Biochemist: The target is a C-type lysozyme inhibitor domain-containing protein from Rhodospirillales.

Target sequence: MKILFFTFSFLFFISTVKAGSVDGRAILCKSSKQIDQDNPWRGYFFEKGQVFSLHIHGYDTIKLKLGNYSYGGGTKYIVWGRYRQTLDRKTLKLNDATCSLSSKDKIKTFLNQIITRAKIENKL

Starting minibinder: SESLLEIVRAIRPEDLASNEDAYLDLLSILARGGSKRYSREQAERGLEELRRRFPELREYDREYQ

Predicted starting complex, target first:
């Protein structure tokens, strides 16, 4: 009876913990060198092996497909695009930009809040 | 005010990621008809410079529209 309970508890501890996948994740980035100072924010999300960005365009949020991502430095970096945008997975630096973990929906909500504030402030 | 074309020209050509980022930023400014700091015309000149140096970046023109 005691051996059966111990065996059951041991099997519970053997269950594998799968590392988080890149697909289904998103980041919100703020560039310190942004030429577009009205909107220093850019979102990125990863789906089906591809990278997409979320941008403000006028008073709309648009999605741009950036292509497949690959790994660099073993597993340290995620790299995409012809011009090798490079995300450090540990620090969440995308080149010079500082990024934070988010979700596709949270990024859309955030960018829409910026758009709403701009509509209130702009009289034209 | 700072010339946007001078800023674009100061980006090192080997810094491919920064040139791509600048292109996307200029497209965003153009789509708004300008920004607080830069006019639509300045963004157009910056885009023309980057297109001359990196013609492949024109692939984004259709994705933004």
């Amino acid at each position: 009876m005691k051996i059966l309970f111990f065996t059951f508890s041991f099997l519970f501890f053997i269950s594998t913990v799968k590392a988080g996948s890149v697909d289904g994740r998103a980041i919100l980035c703020k560039s310190s060198k942004q030429i577009d100072q009205d909107n220093p924010w850019r979102g990125y999300f990863f789906e089906k092996g591809q990278v997409f960005s979320l941008h403000i365009h006028g008073y709309d949020t648009i999605k741009l497909k950036l292509g497949n991502y690959s790994y660099g430095g073993g597993t340290k970096y995620i790299v995409w695009g012809r011009y090798r945008q490079t995300l450090d997975r540990k620090t969440l630096k995308l080149n010079d930009a500082t990024c934070s973990l988010s979700s596709k929906d949270k990024i859309k909500t955030f960018l829409n809040q910026i758009i709403t504030r701009a509509k209130i402030e702009n009289k034209l | 005010s700072e010339s946007l074309l001078e800023i674009v020209r100061a980006i090192r050509p080997e810094d491919l990621a920064s040139n791509e980022d600048a292109y996307l930023d200029l497209l965003s400014i153009l789509a708004r008809g300008g920004s607080k700091r830069y006019s639509r015309e300045q963004a157009e000149r910056g885009l023309e410079e980057l297109r001359r140096r990196f013609p492949e970046l024109r692939e984004y023109d259709r994705e933004y529209q």

Structural biologist: Every structure and outcome here is computed, and none rests on a binding measurement.

Biochemist: The first trial puts isoleucine in place of the binder's Lys36. What does that lysine touch?

Structural biologist: From a loop, it lies against the target's Asp38 and hydrogen-bonds to it through its own backbone. The substitution is predicted to be damaging. No reliable complex emerges, perhaps because a positive, flexible side chain suits that acidic neighbor better than a branched hydrocarbon.

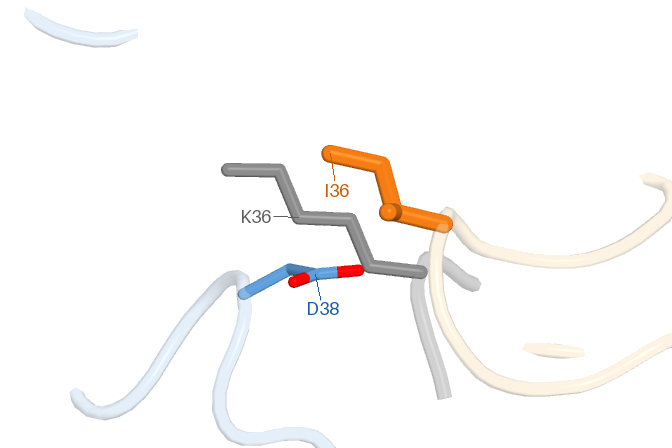
Isoleucine in place of Lys36 near Asp38, with the old side chain gray, the new one orange and target residues blue. In every panel, a dashed line is a polar contact in that particular model; some don't hold up in repeat predictions, and the text doesn't count them.

Biochemist: What about glutamine in place of the binder's Arg32?

Structural biologist: This helix 2 arginine forms a salt bridge with the target's Asp36 and touches Gly58. Glutamine is expected to hurt. The binder's placement becomes uncertain, plausibly because a shorter, neutral side chain cannot reproduce the arginine's pairing.

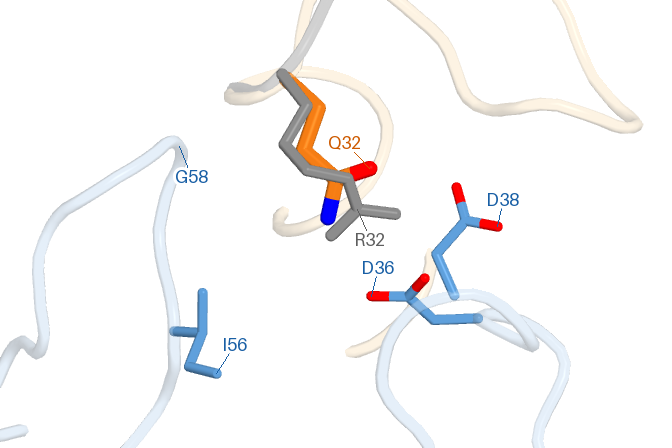
Glutamine in place of Arg32, overlaid on the earlier pose, with target Asp36, Asp38, Ile56 and Gly58.

Biochemist: And valine in place of Ser35?

Structural biologist: That binder loop residue only grazes the target's Asp38. With valine, the design is far less likely to bind, by the model, and has no dependable pose. So faint a contact doesn't explain this, though branching may strain the loop.

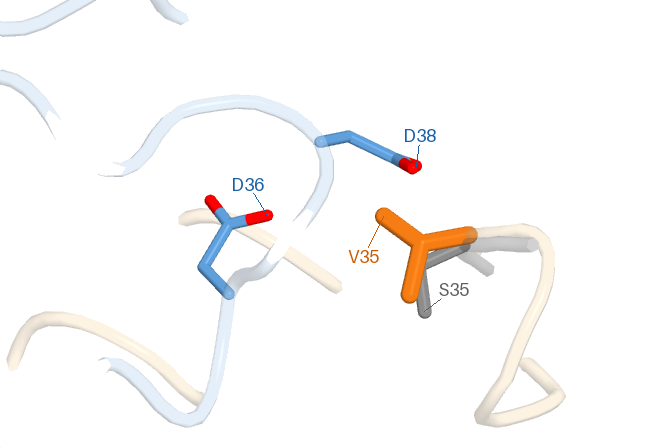
Valine in place of Ser35, overlaid on the earlier pose, with target Asp36 and Asp38.

Biochemist: How does isoleucine in place of the binder's Tyr60 fare?

Structural biologist: The tyrosine, in helix 4, rests against the target's Leu64. The substitution is computed to be unfavorable, and the docking is unresolved. Isoleucine is hydrophobic, but that apparently cannot make up for tyrosine's shape and polar tip.

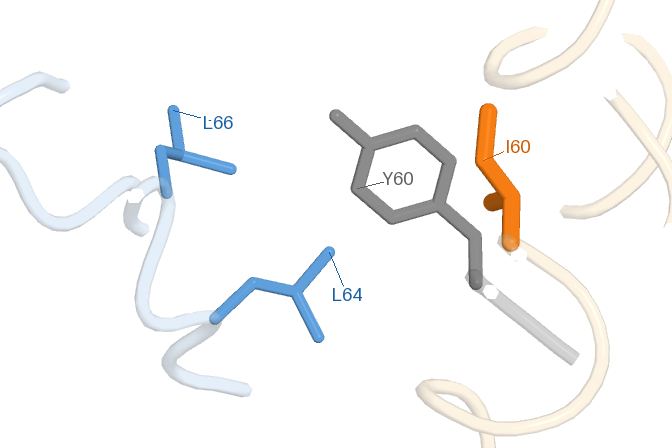
Isoleucine in place of Tyr60, with target Leu64 and Leu66.

Biochemist: Suppose the binder has lysine in place of Arg32.

Structural biologist: The arginine's partners are again the target's Asp36 and Gly58. Lysine is predicted to be damaging, with no trustworthy arrangement of the pair. Since it keeps the charge, both results here suggest a need for arginine's reach and its flat, hydrogen-bonding guanidinium group.

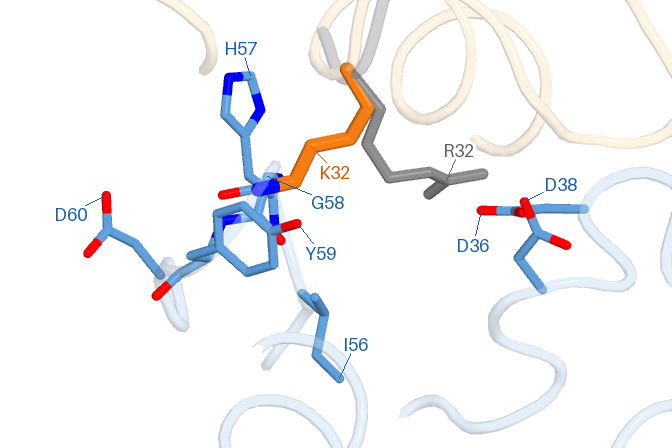
Lysine in place of Arg32, overlaid on the earlier pose, with target residues including Asp36, Asp38 and Gly58.

Biochemist: What happens with histidine in place of Ile29?

Structural biologist: This isoleucine, on the binder's helix 2, nestles against the target's Ile35 and Asp36. Histidine is expected to hurt badly. The model cannot settle on a complex, probably because a polar ring fits poorly where two aliphatic side chains meet.

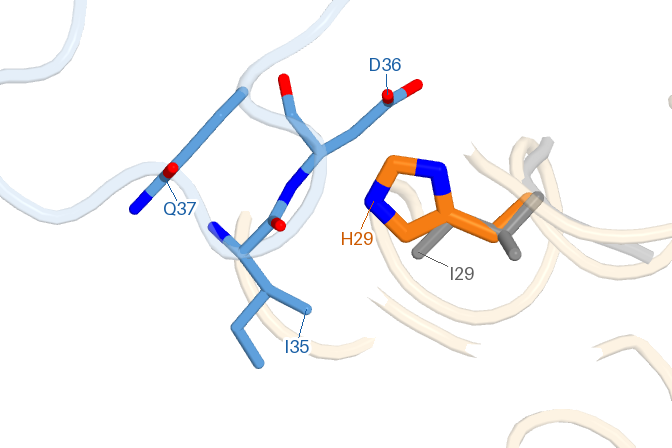
Histidine in place of Ile29, overlaid on the earlier pose, with target Ile35, Asp36 and Gln37.

Biochemist: And aspartate in place of the binder's Glu20?

Structural biologist: From helix 2, the glutamate lies along the target's Tyr83 and hydrogen-bonds to Gln85. Aspartate is computed to be unfavorable and leaves the pose in doubt. The charge is unchanged, but a shorter chain may not reach both partners.

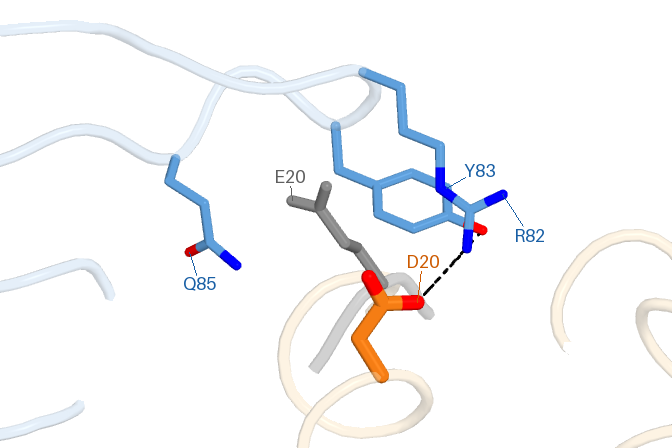
Aspartate in place of Glu20, with target Arg82, Tyr83 and Gln85.

Biochemist: What does leucine in place of Phe54 do?

Structural biologist: The phenylalanine sits in a binder loop and just brushes the target's Tyr83. Leucine is predicted to be severely damaging, and no convincing complex forms. The contact hardly accounts for that, but the ring may support the binder's own fold.

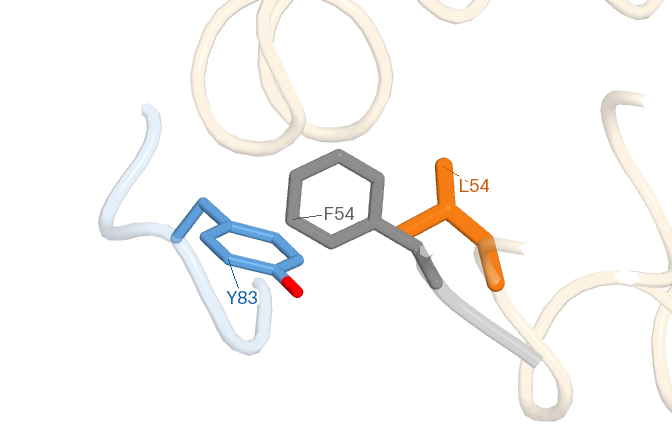
Leucine in place of Phe54, with target Tyr83.

Biochemist: How about proline in place of the binder's Ala17?

Structural biologist: Near the start of helix 2, the alanine touches the target's Gln85, and its backbone hydrogen-bonds to Gln85 and to the backbone of Tyr83. Proline is predicted to be strongly advantageous, and this design becomes the running best.

It keeps the Gln85 contacts and reaches the target's Asn95, but loses the bond to Tyr83. The binder's Asp15 also approaches the target's like-charged Asp96. Proline often suits a helix's first turn, so added rigidity may outweigh those costs.

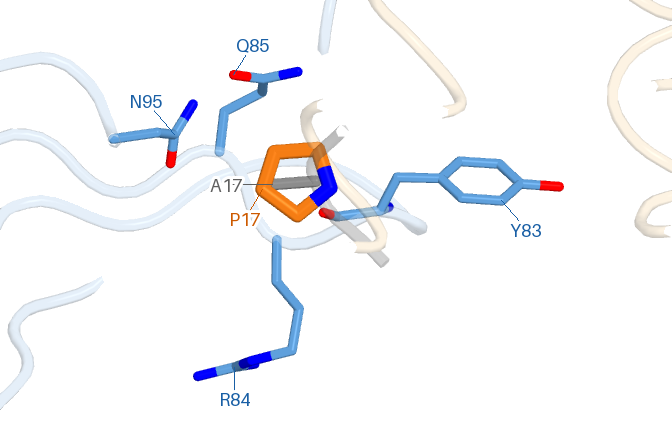
Proline in place of Ala17, with target Tyr83, Arg84, Gln85 and Asn95.

Biochemist: With Pro17 carried forward, what about phenylalanine in place of the binder's Tyr64?

Structural biologist: This helix 4 tyrosine touches the target's His55, His57, Ile62 and Leu64. It hydrogen-bonds to His55 and, through its backbone, to His57. By the model, the variant is much less likely to bind, and its position is unclear. Only the hydroxyl is removed, which points to the His55 bond as important.

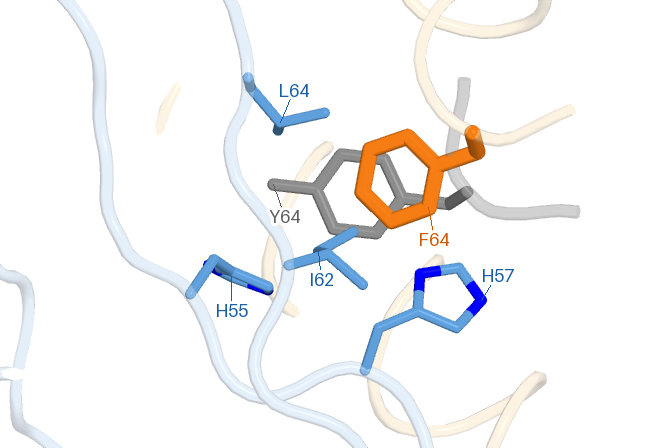
Phenylalanine in place of Tyr64, with target His55, His57, Ile62 and Leu64.

Biochemist: And glutamate in place of the binder's Leu5?

Structural biologist: The leucine, in helix 1, has no lasting contact with the target. The substitution is computed to be highly unfavorable. Glutamate makes no steady contact either, but the interface shifts. The binder's Pro17 stops resting against the target's Gln85, and Asp21 loses its hydrogen bond there, while new contacts form elsewhere, such as binder Leu4 with target Ile35. A charge here may disturb how the helices fit together.

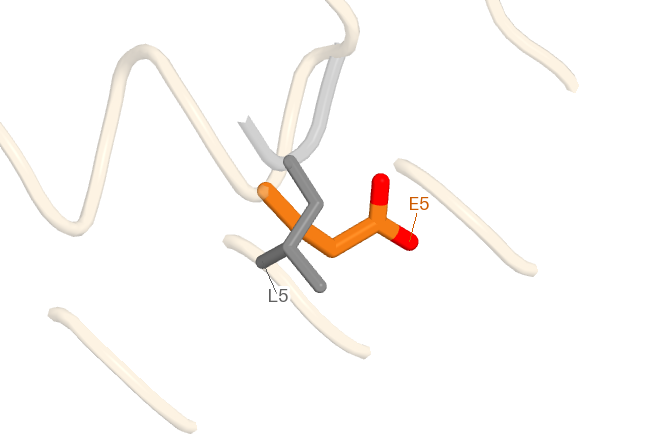
Glutamate in place of Leu5, with no target residue close enough to draw.

Biochemist: What about phenylalanine in place of the binder's Tyr60?

Structural biologist: The tyrosine still leans on the target's Leu64. Phenylalanine is expected to hurt considerably, and yields no reliable pose. Like isoleucine, it lacks the hydroxyl, though the Leu64 contact doesn't show why that should matter.

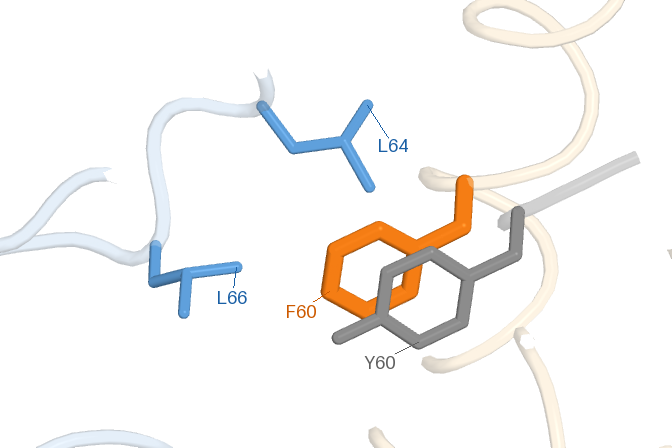
Phenylalanine in place of Tyr60, with target Leu64 and Leu66.

Biochemist: And aspartate in place of Glu49?

Structural biologist: That residue, in the binder's helix 3, has no regular partner on the target. Aspartate is predicted to be very damaging, leaving the complex undefined. Contacts offer no explanation, though aspartate generally stabilizes helices less well than glutamate.

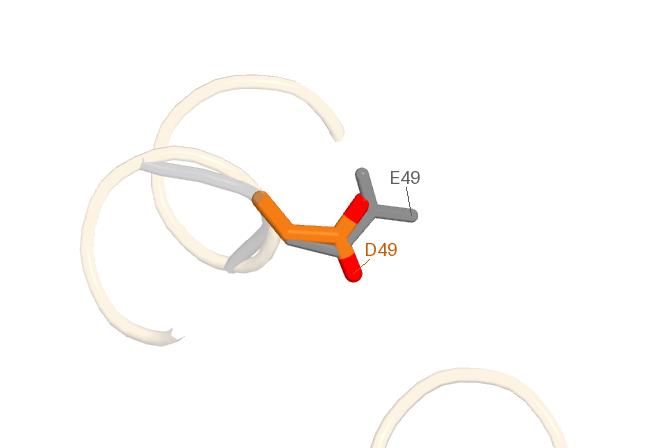
Aspartate in place of Glu49, overlaid on the earlier pose, with no target residue close enough to draw.

Biochemist: How does glutamine in place of the binder's Asp25 fare?

Structural biologist: From helix 2, the aspartate forms a salt bridge with the target's Arg42 and touches Ile35 and Asp36. Glutamine is computed to be strongly unfavorable, with no credible docking. It removes the charge and adds length in what is probably a tight spot.

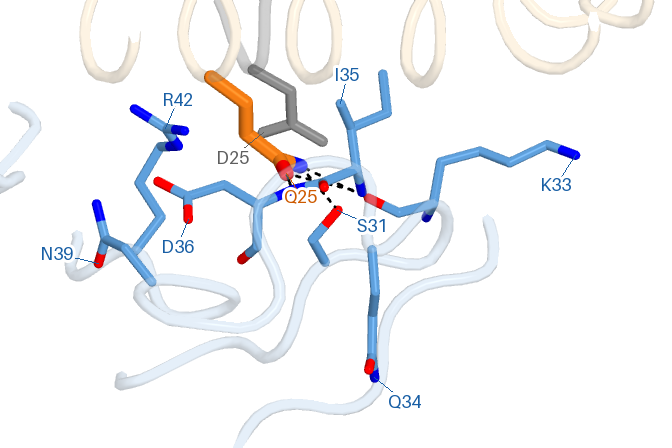
Glutamine in place of Asp25, with target residues including Ile35, Asp36 and Arg42.

Biochemist: What about glutamine in place of the binder's Glu20?

Structural biologist: The glutamate still meets the target's Tyr83 and bonds to Gln85. The model makes this variant far less likely to bind and cannot place it with certainty. Glutamine keeps the length and aspartate kept the charge, so the site seems to want both.

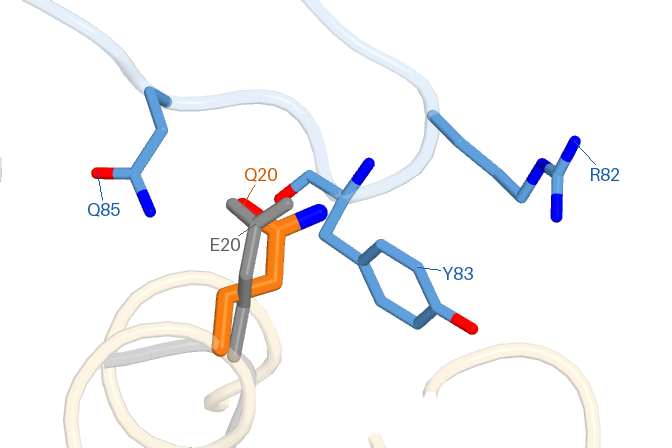
Glutamine in place of Glu20, overlaid on the earlier pose, with target Arg82, Tyr83 and Gln85.

Biochemist: And glutamine in place of the binder's Asn19?

Structural biologist: This helix 2 asparagine makes no consistent target contact. Glutamine is expected to help, and it joins Pro17 in the running best.

It only skims the target's Tyr83, but the binder's Leu4, Leu16 and Leu24 gain contacts with the target's Ile35, Arg84 and Leu64, respectively. Binder Asp15 moves away from target Asp96, while binder Phe54 and Glu56 lose touch with Tyr83 and Arg82. Glutamine's greater preference for helices may let helix 2 seat better.

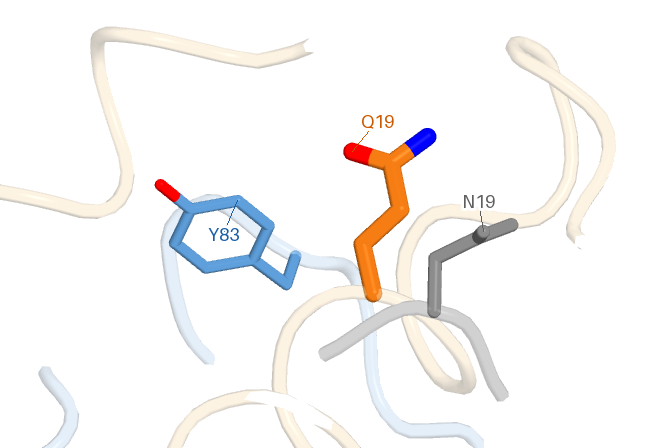
Glutamine in place of Asn19, with target Tyr83.

Biochemist: On that background, what does phenylalanine in place of the binder's Tyr60 do?

Structural biologist: The tyrosine now touches the target's Tyr83 as well as Leu64. The substitution is predicted to be heavily damaging. Phenylalanine keeps only Leu64. The binder's Leu16 slides from the target's Tyr83 and Arg84 to Asn95 and Asp96, and Pro17 loses its bond to Gln85. The hydroxyl, absent from every replacement here, may help hold this region in position.

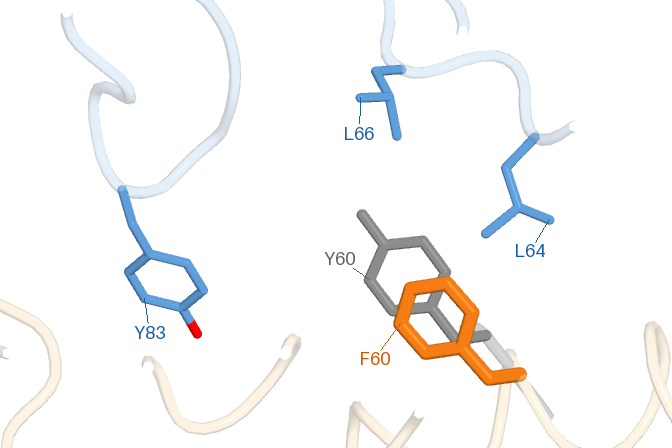
Phenylalanine in place of Tyr60, with target Leu64, Leu66 and Tyr83.

Biochemist: What about glutamate in place of the binder's Leu16?

Structural biologist: The leucine, early in helix 2, lies against the target's Tyr83 and Arg84. Glutamate is computed to be unfavorable. It instead hydrogen-bonds to the target's Ser31 and touches Lys33 and Asp96, while the binder's Pro17 and Glu20 lose their bonds to Gln85. Removing leucine's hydrophobic bulk seems to let this end of the helix slip.

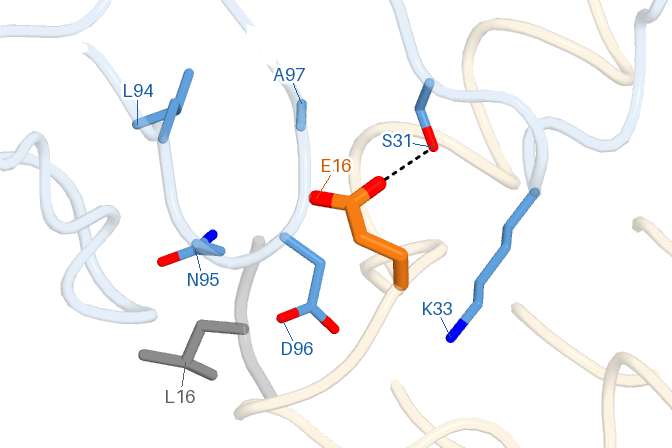
Glutamate in place of Leu16, with the old binder overlaid on the new pose, near target Ser31, Lys33, Asn95 and Asp96.

Biochemist: And proline in place of the binder's Leu16?

Structural biologist: The same contacts with the target's Tyr83 and Arg84 are at stake. Proline is expected to hurt greatly, and no dependable complex results. Like glutamate, it gives up leucine's hydrophobic reach, and it may also distort the backbone beside Pro17.

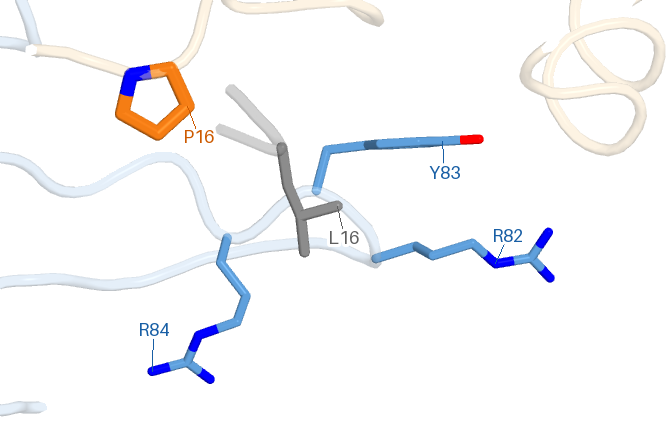
Proline in place of Leu16, overlaid on the earlier pose, with target Arg82, Tyr83 and Arg84.

Biochemist: Which design is best overall?

Structural biologist: The one with proline in place of Ala17 and glutamine in place of Asn19. By the model, it is far more likely to bind than the starting design, and its interface is confidently predicted.

Final sequence: SESLLEIVRAIRPEDLPSQEDAYLDLLSILARGGSKRYSREQAERGLEELRRRFPELREYDREYQ

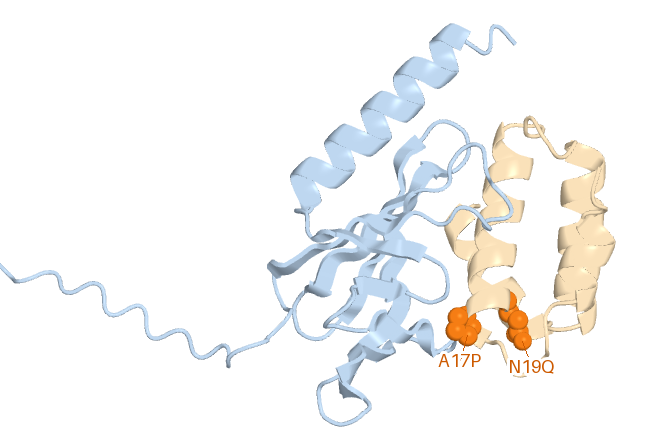
The whole final complex, with the target pale blue, the binder pale orange and side chains that differ from the start as orange spheres.

Biochemist: So what does this target want from a binder?

Structural biologist: The predictions favor an interface carried mainly by helices 2 and 4. Around the target's Tyr83, Arg84 and Gln85, they favor hydrophobic Leu16, rigid Pro17 and Glu20 with both its length and charge, with helix-friendly Gln19 alongside. The target's Arg42 pairs with the binder's acidic Asp21 and Asp25, though only Asp25 is varied here. The loop bearing the target's Ile35, Asp36 and Asp38 suits the binder's aliphatic Ile29 and basic Arg32 and Lys36. Near the target's His55 and Leu64, the binder's Tyr60 and Tyr64 do best with their hydroxyls intact.

The predictions argue against assuming that similar side chains are interchangeable, whether lysine for arginine, aspartate for glutamate or phenylalanine for tyrosine. They also disfavor charge or proline at binder position 16, and favor keeping Leu5, Ser35, Glu49 and Phe54, which have little or no target contact but may shape the binder itself.